# A nanobody against a recombinase

Target recombinase, possibly a single domain of it: MRHTGTSFAEARANRTRKYDEKIKPVVEDLLDYGLGSAALANALNTKGHVTVTGKEYTTASVVALLARLFK

Starting nanobody binder, numbered sequentially: QVQLVESGGGSVQAGGSLRLSCAASGSISRIRVMGWFRQAPGKEREGVAALRRSDGSTYYADSVKGRFTVSLDNAKNTVYLQMNSLKPEDTALYYCAASVLASFDDWIPGLSIYWGQGTQVTVSA

Predicted starting complex, target first:
């Protein structure tokens, strides 16, 4: 249930945080294979994952994801 | 959380040598590539050298091949840059960097790379 007074920006940040928590172990397992960004994008797509906004992964969106996960 | 601490920078005359060190600590088990970038005044940061931990493979920018050697001491989690035959154009702030991506194609600024604070190298004519 949404907290009273939550802004659009706060709601987006919460969605992204929850998405990142769920995807992080998947990404970590895939990175154990020693992948580059292109291979990681392909692996996530092949496993049926989509970005937090529901799109296919590209090298650019993988980079954005990794920047969030490994700060 | 990864901490990278550089050392070994300084001033030398052209033709001289320097050795940079970078000690890595923290959550380093997923780091796949370690190495070096540099940034000269008024220029963009550029990849200099990198080493893949899994197989010891190395990457060098064309401008430093044959003069610079990157190496790793796994026991100390420390990456080194041996810089020989230094030229004034090697003058820059040198950054240690580390990445969770294993491809050298990803050895570019801003891609899942942890950064040190930088160490200055100055080469006078």
């Amino acid at each position: 249930m949404r907290h009273t007074g939550t802004s659009f920006a706060e709601a987006r940040a919460n969605r992204t945080r929850k998405y990142d928590e769920k995807i992080k172990p998947v990404v970590e397992d895939l990175l154990d294979y020693g992948l580059g960004s292109a291979a990681l994008a392909n692996a996530l797509n092949t496993k049926g994952h989509v970005t937090v906004t529901g799109k296919e992964y590209t090298t650019a969106s993988v980079v954005a994801l990794l920047a969030r996960l490994f700060k | 959380q990864v901490q990278l601490v550089e050392s070994g920078g300084g001033s030398v005359q052209a033709g001289g040598s320097l050795r940079l060190s970078c000690a890595a600590s923290g959550s380093i088990s997923r780091i796949r590539v370690m190495g070096w970038f540099r940034q000269a005044p008024g220029k963009e940061r550029e990849g200099v050298a990198a080493l893949r931990r899994s197989d010891g493979s190395t990457y060098y920018a064309d401008s430093v091949k044959g003069r610079f050697t990157v190496s790793l001491d796994n026991a100390k989690n420390t990456v080194y840059l041996q810089m020989n035959s230094l030229k004034p154009e090697d003058t820059a702030l040198y950054y240690c960097a580390a990445s969770v991506l294993a491809s050298f194609d990803d050895w570019i600024p801003g891609l899942s790379i942890y950064w040190g604070q930088g160490t200055q190298v100055t080469v006078s004519a």

The structures here are computed, so read every effect on binding as a prediction and not a measurement.

## The binder's CDR3 loop

The first variant changes the binder's D to F at position 106 and L to V at position 111, and binding is expected to fall sharply relative to the starting design. Originally, D106 hydrogen-bonds to the target's S37, including its backbone, while L111 rests against the target's V63. Phenylalanine cannot make those bonds and valine has less reach, but the variant has no reliable modeled pose, and the two effects cannot be separated.

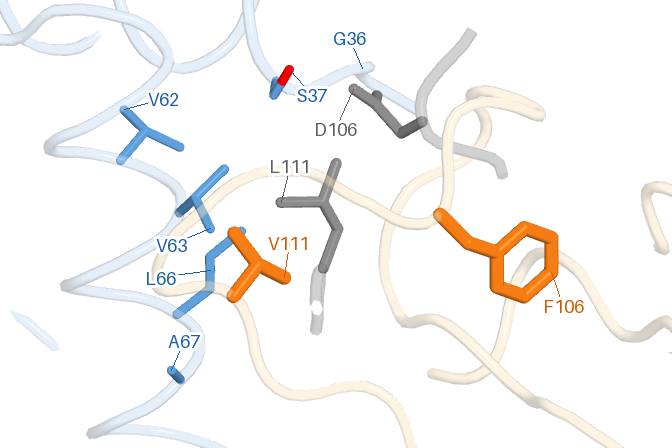
D106F and L111V laid onto the earlier pose near the target's S37 and V63, with old side chains gray, new ones orange and target residues blue. Throughout, dashed lines are the polar contacts of just the one model drawn; the discussion ignores those that don't recur across predictions.

The mutant with S to L at position 103 and Y to W at position 114 should bind less avidly than the starting design. L103 packs against the target's G36, which serine only grazes. W114 keeps tyrosine's contact with the target's F70 and adds a hydrogen bond to its backbone. These apparent gains leave the decline unexplained.

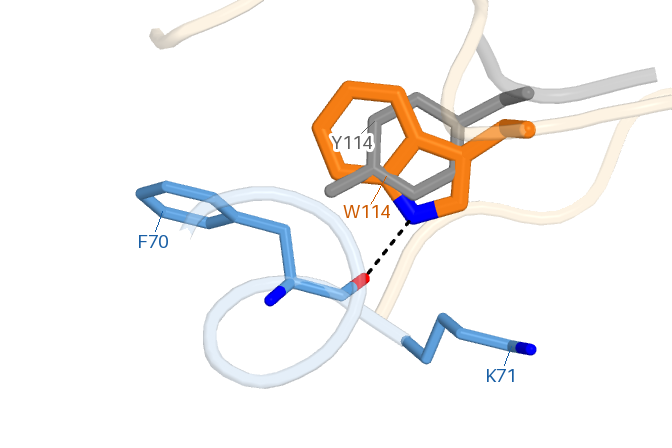
Y114W beside the target's F70 and K71.

## Position 101 and other CDR3 sites

Mutating L to Y at position 101 is predicted to compromise affinity severely. Leucine sits against the target's G36, S37 and L66, between a loop and helical residues. The tyrosine variant cannot be placed with confidence; its rigid, hydroxyl-bearing ring may fit this site poorly.

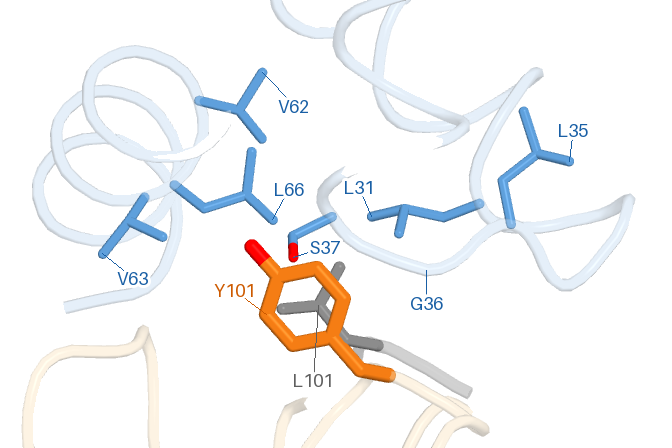
L101Y among the target's L31, G36, S37 and L66.

When L to I at position 101 is introduced, modeled binding is weakened. Isoleucine still touches the target's G36 and L66 but misses S37. The binder's R32 gains packing with the target's L31, yet the binder loses the salt bridge from R30 to the target's D32 and the backbone hydrogen bond from A102 to the target's L35. Since isoleucine is leucine's isomer, shape appears to matter as well as hydrophobicity.

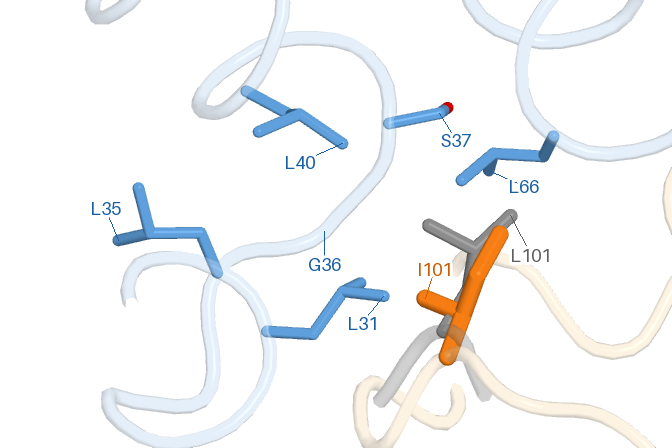
L101I near the target's G36, S37 and L66.

Judged against the starting design, a variant with L to Y at position 101 and A to V at position 102 has a far looser predicted hold. No dependable pose emerges to compare with leucine's packing or alanine's contacts at the target's G34 and L35. Tyrosine alone does the same, so this says little about valine.

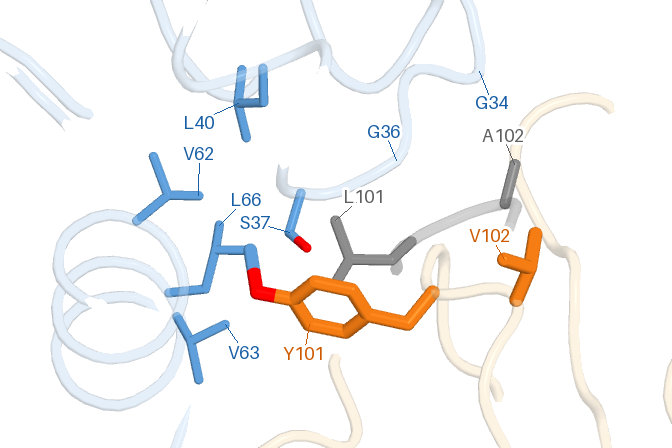
L101Y and A102V near the target's G34, G36, S37 and L66.

Combining S to N at position 103 with Y to L at position 114 seems to hurt predicted binding greatly. N103 only brushes the target's G36, and L114 lies against the target's K71, giving up tyrosine's aromatic partner, F70. The binder's R32 and A102 also lose their hydrogen bonds to the backbone of the target's L31 and L35, respectively.

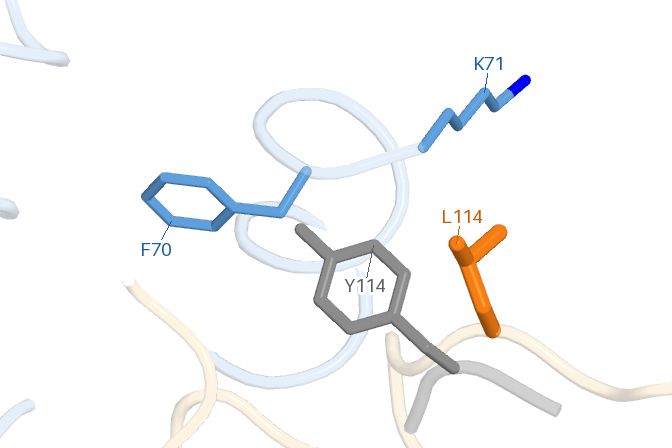
Y114L beside the target's F70 and K71.

With L to F at position 101, binding is expected to drop steeply. The ring keeps leucine's partners and adds the target's L31, while the binder's D106 picks up the target's G36. However, the binder loses R30's salt bridge and the hydrogen bonds from R32 and A102 to the target's backbone. The bulkier side chain may unsettle its surroundings.

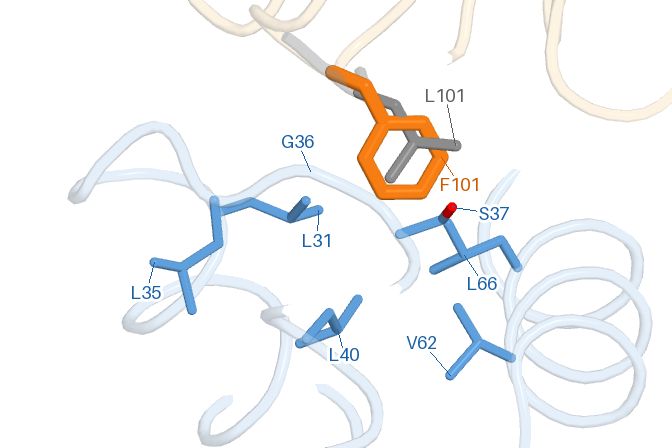
L101F among the target's L31, G36, S37 and L66.

The mutant with only S to N at position 103 should bind less avidly than the starting design. Serine grazes the target's L35 and G36, and asparagine only G36, too small a difference to explain much. The decline is milder than when Y114 is also replaced with leucine, which suggests that the tyrosine contributes.

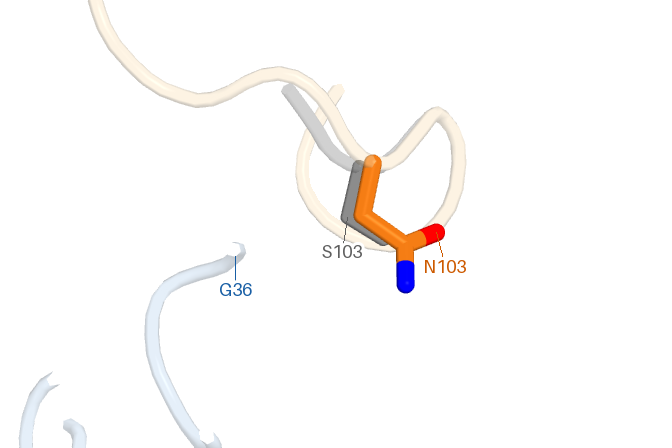
S103N beside the target's G36.

## CDR1 and the target's G34–S37 stretch

Mutating R to I at position 30, in CDR1, and A to G at position 102 is predicted to boost affinity. R30 packs against the target's E28 and forms a salt bridge with D32, whereas I30 finds a hydrophobic partner in the target's F70. G102 gives up alanine's contact with the target's G34 but keeps the backbone bond to L35, which needs no side chain. Either mutation could be responsible. Both are carried forward in the best design so far.

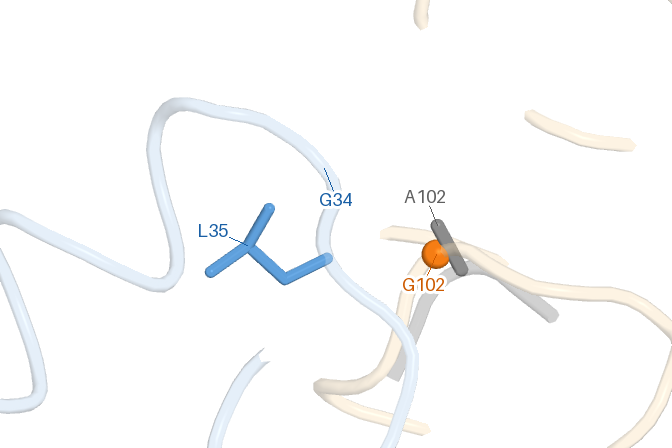
A102G beside the target's G34 and L35.

When L to F at position 101 is introduced into this new background, modeled binding is greatly weakened. Phenylalanine retains leucine's contacts and adds the target's L31, V62 and V63. The contacts do not account for the loss, and show that touching more residues need not mean fitting better.

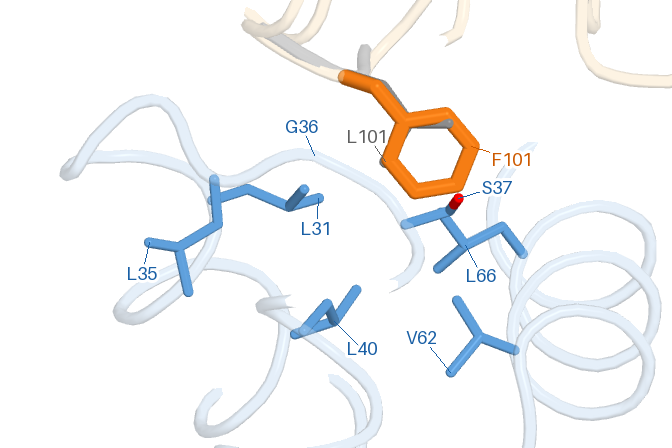
L101F near the target's L31, G36, S37, V62 and L66.

Against the best design so far, the variant with D to G at position 106 has a much looser predicted hold. Glycine makes no lasting contact where aspartate bonds to the target's S37. The binder's neighboring D105 takes over those hydrogen bonds, while its L111 leaves the target's V63. The loop apparently shifts to supply another aspartate, without making up for the original.

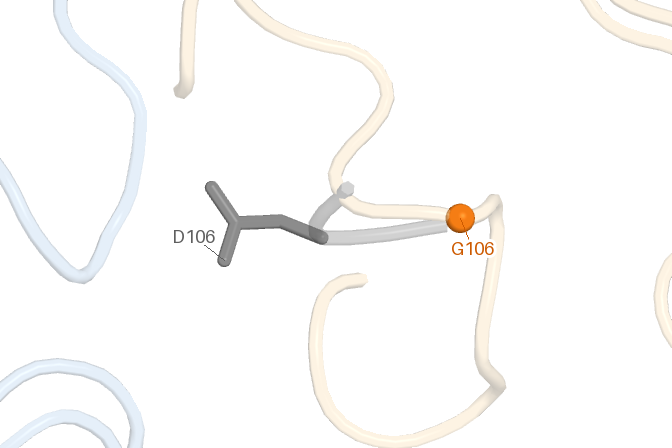
D106G, with the old binder laid onto the new pose and no target residue close enough to be drawn.

Changing L to Y at position 101 in the best design so far seems very harmful to predicted binding. This time a pose is obtained, with tyrosine meeting the target's G36, S37 and L66 just as leucine does. The contacts offer no explanation, though the result agrees with a poor fit for aromatic rings here.

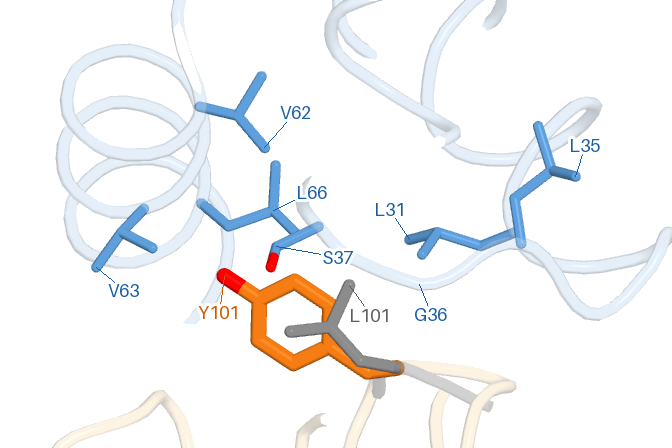
L101Y near the target's G36, S37, V63 and L66.

With S to R at position 103, binding is expected to decrease sharply. Arginine packs against the target's L35 and G36, a loop that serine merely skims. The binder's I113 gains contact with the target's K71, but its D106 stops packing against the target's S37. Every replacement tried at 103 is larger than serine and appears in a poorer variant, so a small residue may suit this edge.

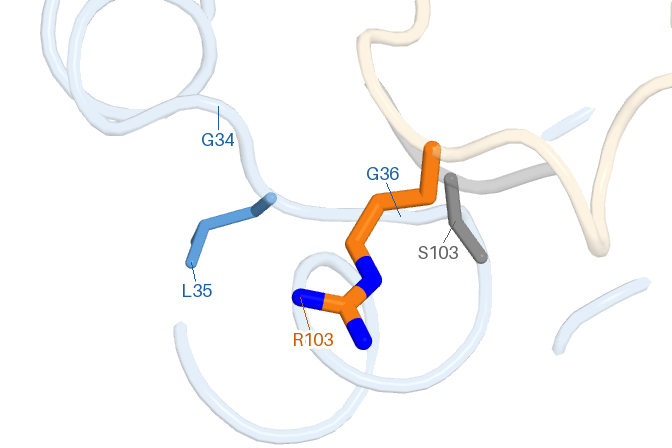
S103R beside the target's G34, L35 and G36.

## The target's V63–A67 helix and nearby sites

The mutant with S to G at position 112 should bind far less avidly than the best design so far. Serine hydrogen-bonds to the backbone of the target's V63 and A67 and rests against L66. Glycine keeps none of this, and its flexibility may also loosen CDR3.

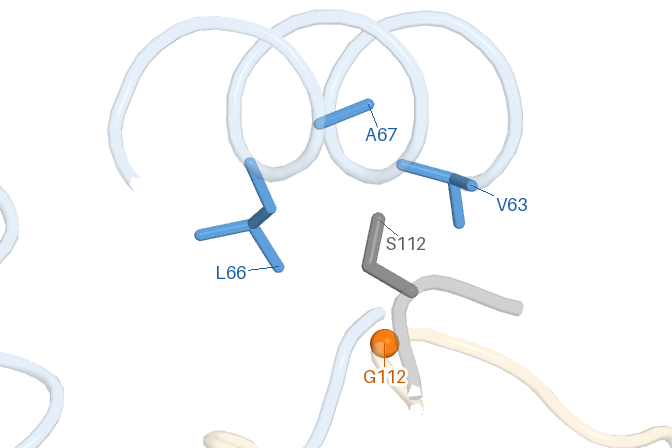
S112G near the target's V63, L66 and A67.

Mutating G to L at position 102 and S to W at position 112 is predicted to compromise affinity. L102 touches the target's D32 and G34 but loses glycine's backbone bond to L35, and W112 keeps none of serine's contacts. The binder's L111 reaches the target's S37, while its L101 slips off G36 and S37 and its R32 loses the bond to the target's L31. The penalty is smaller than for glycine at 112, so losing serine's contacts is probably not the whole story there.

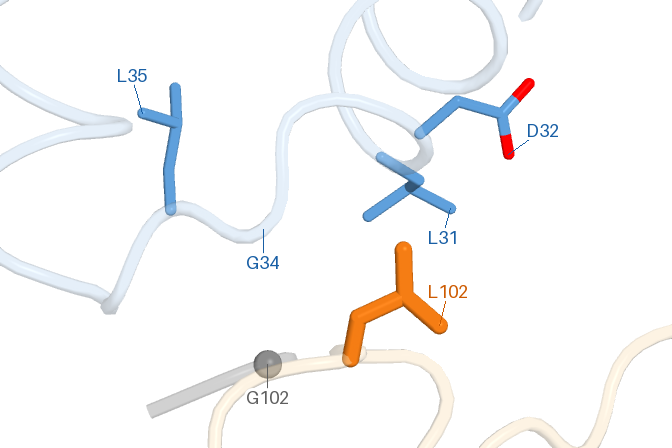
G102L near the target's L31, D32, G34 and L35.

When G to N at position 110 is introduced into the best design so far, modeled binding is improved. Asparagine packs against the target's V63, which glycine hardly reaches. The binder's L111 leaves V63 and its V100 leaves the target's F70, but the backbones of L111 and I113 now hydrogen-bond to the target's K71. The gain may come from this rearrangement of CDR3. N110 is carried forward.

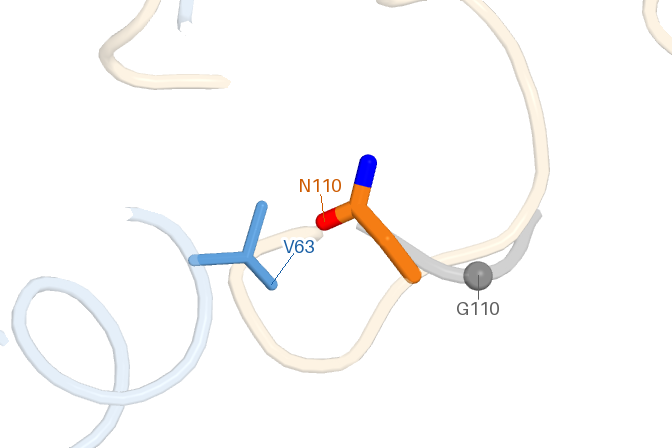
G110N beside the target's V63.

## Binder positions 100 to 102

Judged against the best design so far, the variant with V to N at position 100 has a far looser predicted hold. Valine nestles against the target's L31 and L66, whereas asparagine only skims these and F70. The binder also loses N110's contact with the target's V63, L111's bond to K71 and S112's contact with L66. A polar amide probably suits this hydrophobic patch poorly.

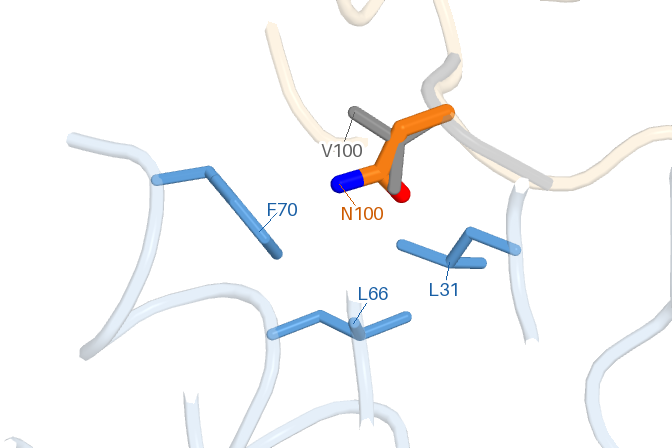
V100N near the target's L31, L66 and F70.

Pairing L to F at position 101 with G to K at position 102 seems to hurt predicted binding badly. F101 again adds the target's L31. K102 loses the backbone bond to the target's L35 and forms no salt bridge with the target's D32, which it only brushes. The binder's L111 and I113 release the target's K71, and its S112 leaves L66. Phenylalanine alone is already costly in earlier backgrounds, so lysine's share is unknown.

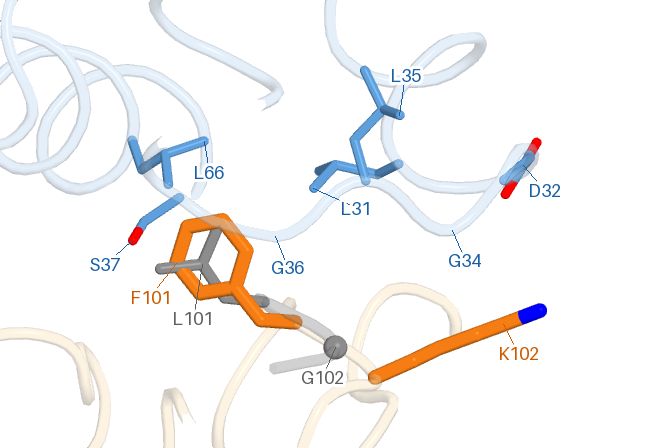
L101F and G102K near the target's L31, D32, L35, G36 and L66.

With L to G at position 101, binding is expected to fall steeply. No side chain remains to meet the target's G36, S37 and L66, and no trustworthy pose is found. Removing bulk here appears no more acceptable than adding it.

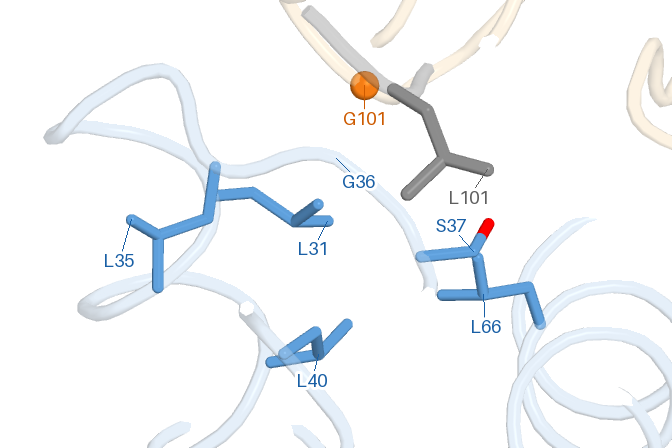
L101G near the target's G36, S37 and L66.

## What this target wants from a binder

The best design overall carries R to I at position 30, A to G at position 102 and G to N at position 110. It has a confidently modeled interface and is predicted to bind far better than the starting design.

Final binder: QVQLVESGGGSVQAGGSLRLSCAASGSISIIRVMGWFRQAPGKEREGVAALRRSDGSTYYADSVKGRFTVSLDNAKNTVYLQMNSLKPEDTALYYCAASVLGSFDDWIPNLSIYWGQGTQVTVSA

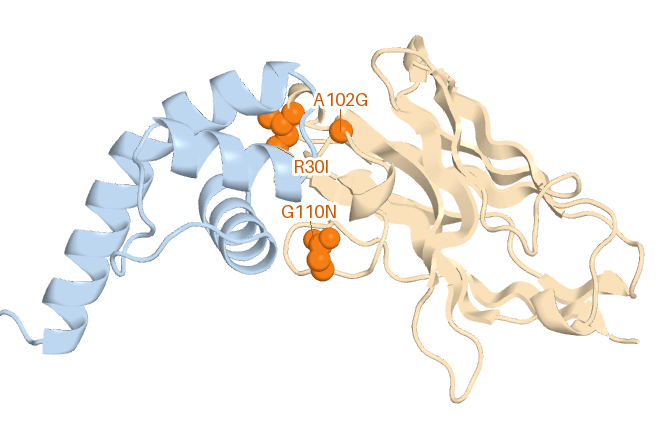
The final complex, with the target pale blue, the binder pale orange and side chains that differ from the start shown as orange spheres.

The predictions favor an aliphatic center in CDR3: V100 against the target's L31 and L66, and leucine specifically at 101 against G36, S37 and L66. Around it, they favor aspartate at 106 to bond with the target's S37, serine at 103 and 112, and tyrosine at 114 beside the target's F70. Asparagine at 110 meets the target's V63 and accompanies hydrogen bonds from the binder's backbone to K71.

Hydrophobic I30 against the target's F70 and G102 bonded to the target's L35 are favored as a pair. The binder's R32 forms a salt bridge with the target's D32, though it is never varied.

The predictions argue against a polar residue at 100, rings, isoleucine or glycine at 101, larger side chains at 103, and glycine at 106 or 112. Extra contacts alone are a poor guide, since several variants gain them and are still predicted to bind more weakly.